Scientist: The target is a cyclic di-GMP receptor from Rhodanobacteraceae, an atypical PilZ domain-containing protein, or possibly one domain of it. Its sequence is: MNASAWDEFQQLLACEGDWLAELEPLSLPLDERMAAGYAERNLAALGMLDVLDERTAEVSDEDSPLVQDLARMDAKLTALIHIINRVLIPDALTRPRHTLRFNAVGALVPPALAPAGEGALLRIRLDACPSFPLELPVRVERRFPDGRVFLTFENHSDALGEGLERMVFRHHRRRVAVTRQGHGPAA

Our starting design is a 67-residue, three-helix minibinder: GMSPEEELAAIVDEQARAVARLFARNPEEAERFQREYDEIKRRYEGEGDLSQALIFSLLFMLRFLRR

The two are predicted to dock like this:
Amino acid sequence: MNASAWDEFQQLLACEGDWLAELEPLSLPLDERMAAGYAERNLAALGMLDVLDERTAEVSDEDSPLVQDLARMDAKLTALIHIINRVLIPDALTRPRHTLRFNAVGALVPPALAPAGEGALLRIRLDACPSFPLELPVRVERRFPDGRVFLTFENHSDALGEGLERMVFRHHRRRVAVTRQGHGPAA
Amino acid sequence: GMSPEEELAAIVDEQARAVARLFARNPEEAERFQREYDEIKRRYEGEGDLSQALIFSLLFMLRFLRR
């Protein structure tokens, strides 16, 4: 028995939450140049999110001058990212958030995001770096009676799939950590 | 005067030079860093807005520092 994409999506761990997200029309199939361009940008974005999520060891006066210099530069670059996210994209930050669920297979989007056509570009701005969104070509796989739409990602490499899986695992770990600290459940 | 965008771009370029100095011990690595930085700027110049180019450049630098 062959599992559908919807069945696979439901069986795998997913990010679920409120994000700045939008869909714009996109003609499918993509030509090879456009497909490669989106894949390259998304791979770069996922790799950069890995960098931002990496824990940085605390540095003391006992560490070498080079280690101290690297730590100071790391802090400056991180601060600049936050400044730019707050200063240069205020219109993006005022756009509505949408509750959606996504993983390496695809995305389940609410009626407010439902695309009119069969192809779209799904843009998701993660809280860690809203200035640099994921921009994922998608195809409508299933429209549900309640208005939700299941979207599958158009051709992406194993590397993109692995990057999305890492992002999902990081999201899940943060949810588990919050729950164990006795805070109320995330809505 | 310079716009906030232009000021931030100049600051990011300054940080790129500072990162390159940290890796100056290896000329090949410094040259690779500079090529990749210039390519990032070129790629996003026509397709993305300035904030995307600056953020991607900063994230690229962080990747180099954390290696």

What is the site like?

Colleague: It is mostly helical and hydrophobic. The target presents M48, V51, M73, L77, L80, I81, I84 and L88, with C129, S131 and F132 in a loop, and charges at E40, R41, E54 and D74. Every structure and binding outcome here is a computer prediction, with nothing measured.

Scientist: In the binder's second helix, Y44 rests against the target's R41. Does Y44R gain or lose affinity?

Colleague: It is predicted to lose a great deal, and no reliable pose emerges. A positive charge beside the target's R41 may be repelled.

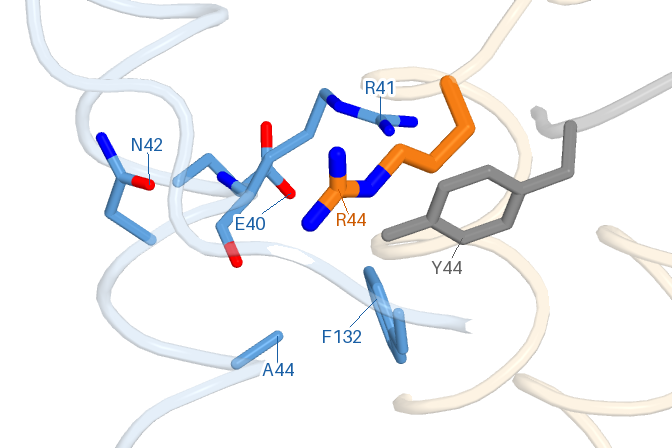
Y44R laid onto the earlier pose near the target's E40 and R41, with the old side chain gray, the new one orange and target residues blue. In every panel, a dashed line is a polar contact in that particular model; the text counts only contacts that most of the models share.

Scientist: How does E5D+L62D affect recognition? The binder's E5, in helix one, touches the target's L88, while L62, in helix three, meets D74 and L77.

Colleague: Predicted recognition suffers badly, leaving the pose uncertain. I suspect L62D, which puts an acid beside both a leucine and another acid, but the replacements aren't separated.

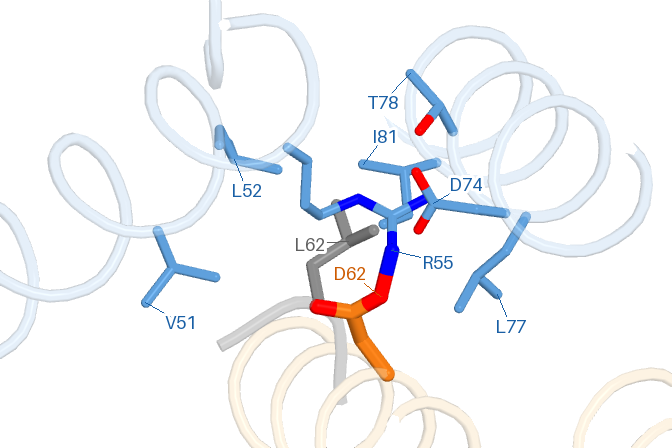
L62D beside the target's D74 and L77.

Scientist: Also in helix three, F56 contacts the target's A44, M48 and F132, and L58 contacts L80 and I81. Does F56Y+L58F lose affinity?

Colleague: Yes, in the prediction. Y56 gives up M48, while F58 adds L77 and I84. The binder's Q15 gains a hydrogen bond to the target's K76, but E5 and L8 lose their contacts. The extra bulk may lift helix one's near end away.

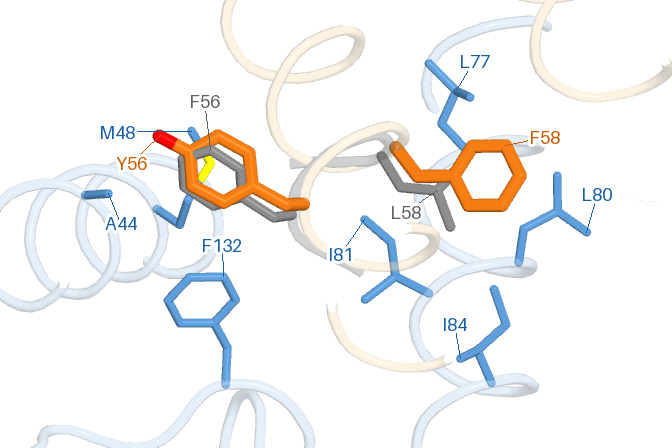
F56Y+L58F among the target's M48, L77, I84 and F132.

Scientist: Verdict on L54V+F60L? The binder's L54 lies against the target's I84, and F60 only grazes M48.

Colleague: Detrimental, as modelled. Both new residues keep those contacts, and the Q15 bond to K76 appears again, but the binder's I11 leaves the target's L80. Smaller side chains might support the helices less well, though the contacts say little.

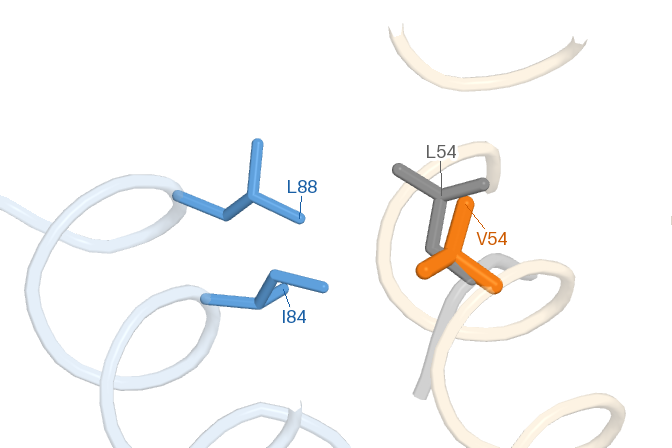
L54V near the target's I84 and L88.

Scientist: Does Y44R+R66A damage the interface? Binder Y44 touches the target's R41. R66, ending helix three, lies against V51, hydrogen-bonds to its backbone and forms a salt bridge with D74.

Colleague: Yes, predicted binding suffers heavily, with no dependable pose. Alanine cannot make those polar bonds, but Y44R fares very badly alone, so this says little about R66.

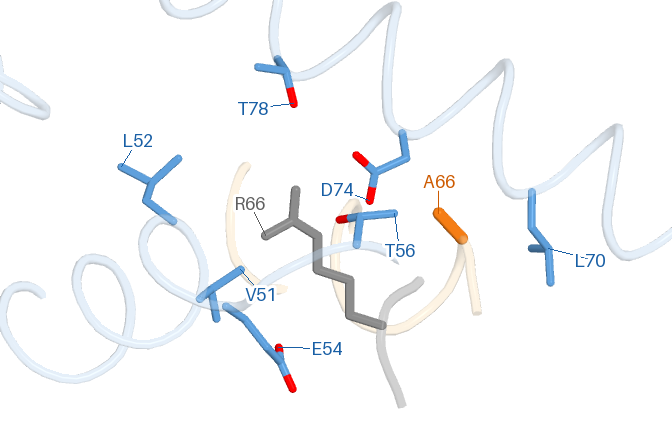
R66A laid onto the earlier pose near the target's V51 and D74.

Scientist: Is E5T+L58R a gain or a loss? The binder's E5 meets the target's L88, and L58 meets L80 and I81.

Colleague: A large predicted loss, without a trustworthy pose. Burying arginine among hydrophobic side chains is the likelier cause, although E5T could contribute.

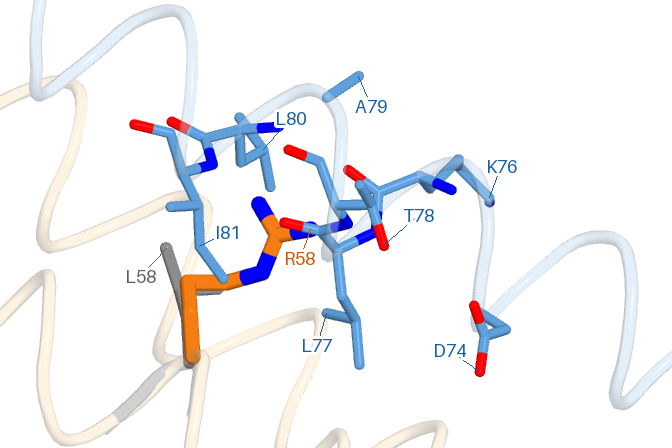
L58R laid onto the earlier pose by the target's L77, L80 and I81.

Scientist: What does E5D+R66S do to recognition? It changes the binder's contact with L88 and its bonds to V51 and D74.

Colleague: Computed recognition falls sharply, and the placement is again uncertain. Serine lacks arginine's reach and charge, which could explain it. However, E5D appears in another heavy loss, so I can't excuse it.

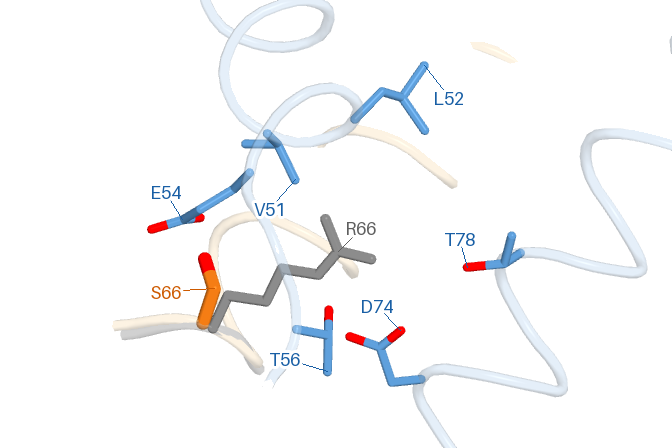
R66S laid onto the earlier pose near the target's V51 and D74.

Scientist: The binder's A18, in helix one, brushes the target's M73. L59, in helix three, contacts M48, L52, I81 and F132. Does A18H+L59A lose affinity?

Colleague: No, it gains predicted affinity and becomes the working design. H18 still only brushes M73, and A59 keeps just M48. The binder's I55 picks up M48 and Q15 reaches K76, while L8 leaves I84. Perhaps the helices settle differently, but the contacts don't explain the gain or credit either replacement.

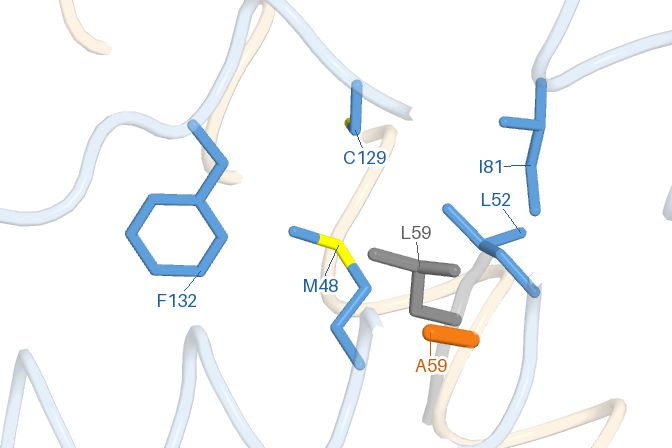
L59A near the target's M48, L52, I81 and F132.

Scientist: Verdict on L8E? That helix-one leucine now rests on the target's L88.

Colleague: Strongly detrimental in the prediction, with no credible pose. Glutamate probably pays to shed its water against this hydrophobic patch and gets no charged partner in return.

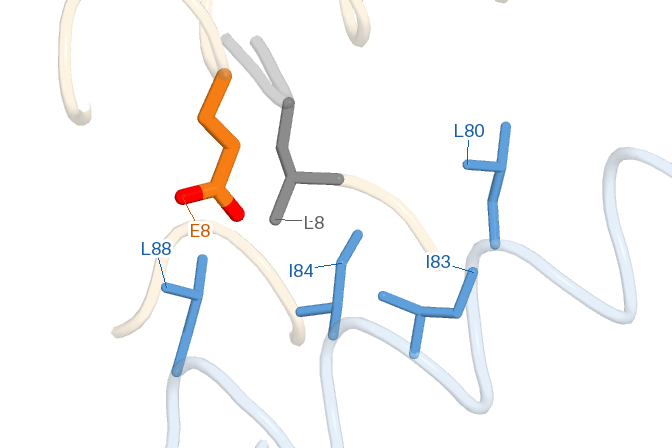
L8E laid onto the earlier pose near the target's I84 and L88.

Scientist: Does R43Q+L58F harm the interface? The binder's R43, in helix two, forms a salt bridge with the target's E40, and L58 touches L77, L80 and I81.

Colleague: Yes, modelled binding suffers greatly, and the pose is unresolved. Glutamine removes the charge pairing, and phenylalanine may crowd the centre. Both designs containing L58F lose, though neither isolates it.

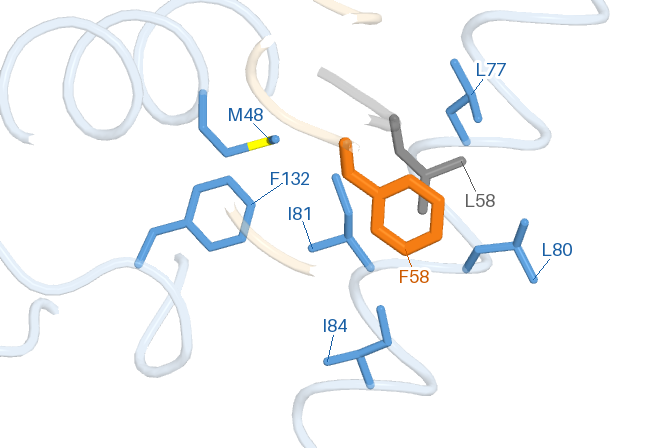
L58F among the target's L77, L80 and I81.

Scientist: The binder's F56 now contacts the target's A44 and F132, and A59 contacts M48. Does F56R+A59L gain or lose affinity?

Colleague: It gains, by the prediction, and becomes the working design, with H18 retained. R56 keeps F132 and forms a salt bridge with E40, as the binder's R43 loses its own. Y44 also hydrogen-bonds to E40, and the restored L59 covers M48 and V51. Arginine plausibly suits this acidic edge, but the leucine may share the credit.

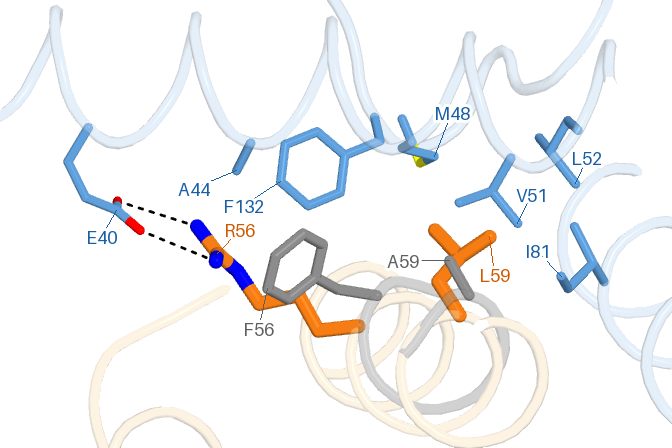
F56R+A59L with the target's E40, M48, V51 and F132.

Scientist: How does Q52M+L54Y affect recognition? Early in helix three, Q52 touches the target's F132 and hydrogen-bonds to R41 and the S131 backbone. L54 rests on I84.

Colleague: Predicted recognition suffers. M52 lies against E40, R41 and A44 without those hydrogen bonds, and Y54 hardly reaches I84. The binder's I55 and R56 also lose C129 and F132, respectively. Despite new contacts elsewhere, a looser hold on the target's loop may be the cost.

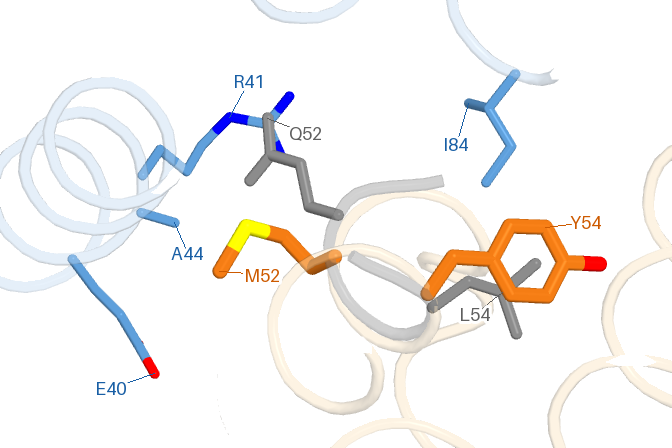
Q52M+L54Y near the target's E40, R41 and I84, with the old binder laid onto the new pose.

Scientist: Does Y44W+L59N lose affinity? Binder Y44 hydrogen-bonds to the target's E40, and L59 covers M48 and V51.

Colleague: No, predicted affinity is about the same, and the working design stays. W44 only skims E40, N59 keeps both contacts, and the binder's I55 gains I81. Neither that hydrogen bond nor leucine at 59 seems essential, unless the replacements offset each other.

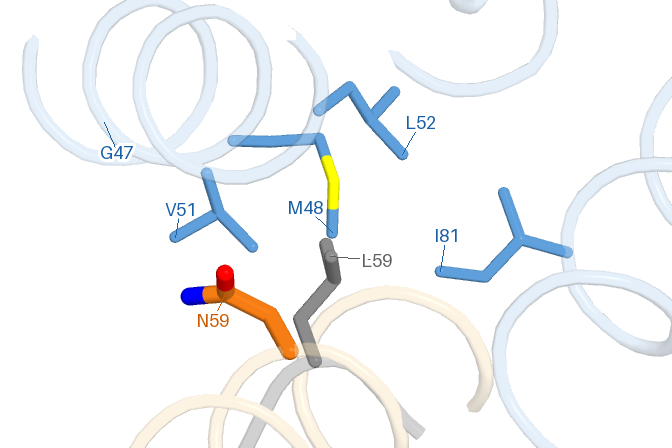
L59N beside the target's M48 and V51.

Scientist: Verdict on L8F? The binder's L8 currently touches the target's I84 and L88.

Colleague: Detrimental, as computed. F8 keeps both and adds I83 and V87, but the binder's Y44 loses its bond to E40 and I55 loses C129. The ring may nudge the binder out of position, so extra local contact need not help.

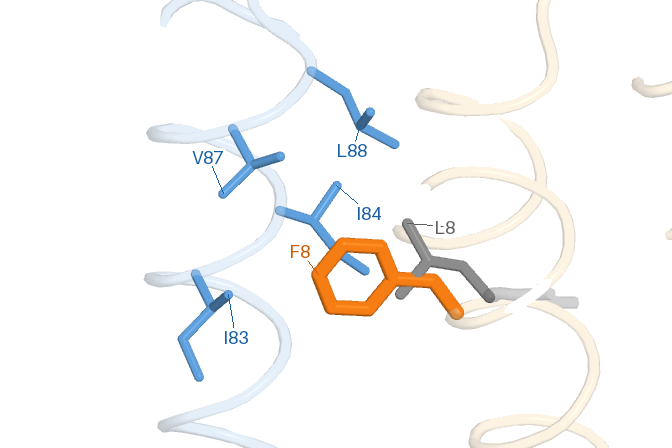
L8F among the target's I83, I84, V87 and L88.

Scientist: In helix three, I55 sits among the target's M48, I84, C129 and F132. Does I55F damage the interface?

Colleague: No, it is predicted to benefit binding, and it joins the working design. F55 keeps all four and adds N85 and S131. The binder's L59 gains A44 and G47, although S51, R56 and R63 each lose a contact. The ring likely fills the space between the target's helices and loop better.

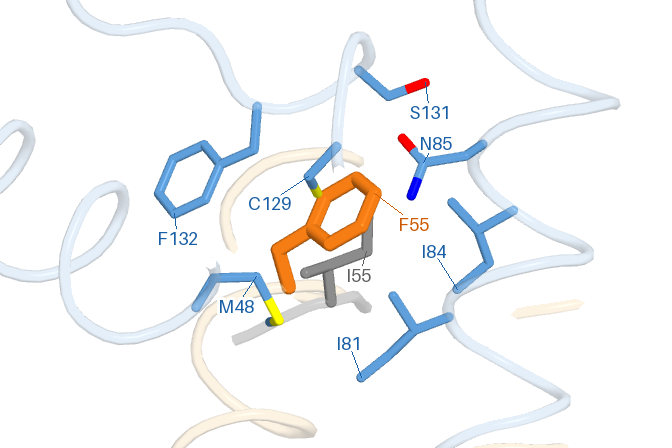
I55F among the target's M48, I84, N85, C129, S131 and F132.

Scientist: Does F55T+L65V gain or lose affinity? Binder F55 occupies that pocket, and L65, late in the same helix, touches the target's M73 and D74.

Colleague: It loses a lot in the prediction. T55 hydrogen-bonds to S131 but otherwise keeps only F132, and V65 shifts to L70. The binder's L8 and L58 lose I84 and L77, respectively. One hydrogen bond probably cannot repay an emptied pocket, though L65V may also hurt.

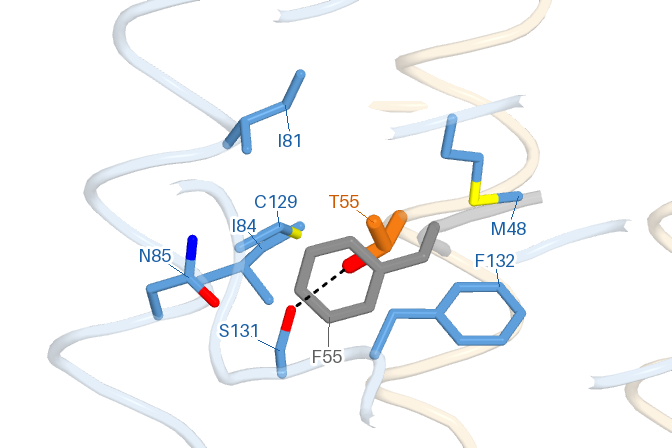
F55T near the target's M48, I84, S131 and F132.

Scientist: And recognition with L22I+R66H? The binder's L22, in helix one, grazes the target's L66. Binder R66 hydrogen-bonds to the V51 backbone and forms salt bridges with E54 and D74.

Colleague: Recognition is predicted to suffer. I22 gains L70 and M73, but H66 makes only a hydrogen bond to D74. Histidine, shorter and mostly neutral, probably cannot span both acids, although its effect isn't isolated.

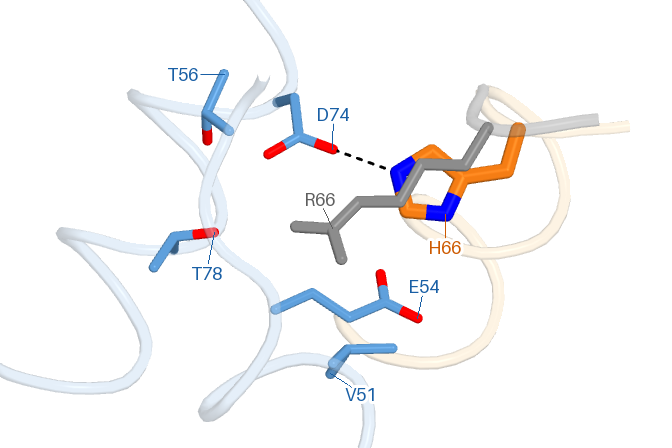
R66H near the target's V51, E54 and D74.

Scientist: Which design comes out best overall?

Colleague: The one carrying A18H+I55F+F56R, with leucine back at 59. It is predicted to bind far better than the start, with a confidently modelled interface: GMSPEEELAAIVDEQARHVARLFARNPEEAERFQREYDEIKRRYEGEGDLSQALFRSLLFMLRFLRR

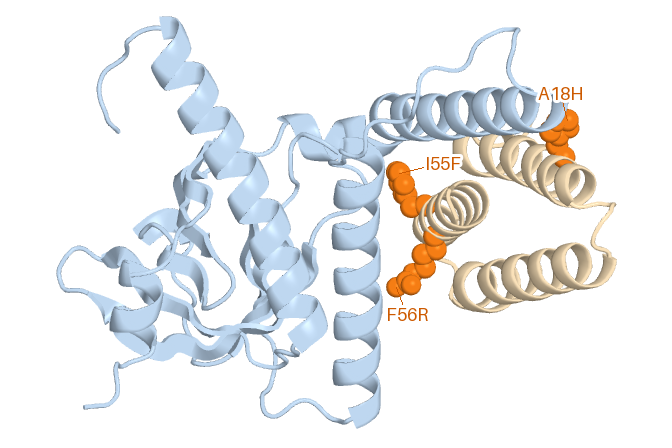
The whole final complex, with the target pale blue, the binder pale orange and side chains that differ from the start as orange spheres.

Scientist: So what does this target want from a binder?

Colleague: The predictions favor a hydrophobic centre with charged partners at its edges. The clearest preferences, from single replacements, are phenylalanine at binder position 55, against the target's M48, I84 and loop, and leucine at 8, against I84 and L88. Paired replacements suggest keeping leucines at 54, 58, 62 and 65 along the target's hydrophobic helix, and glutamine at 52 by the loop. Position 59 appears tolerant, and H18's contribution is unclear.

At the edges, they favor arginine at binder position 66, reaching the target's E54, D74 and V51 backbone, and arginines at 43 and 56 near E40, though all were changed only in pairs. In the final model R43 holds that salt bridge, while R56 rests on A44. Position 44 seems to suit an aromatic. They argue against arginine there, charges on the hydrophobic face, extra bulk at 8 or probably 58, and a small polar residue at 55.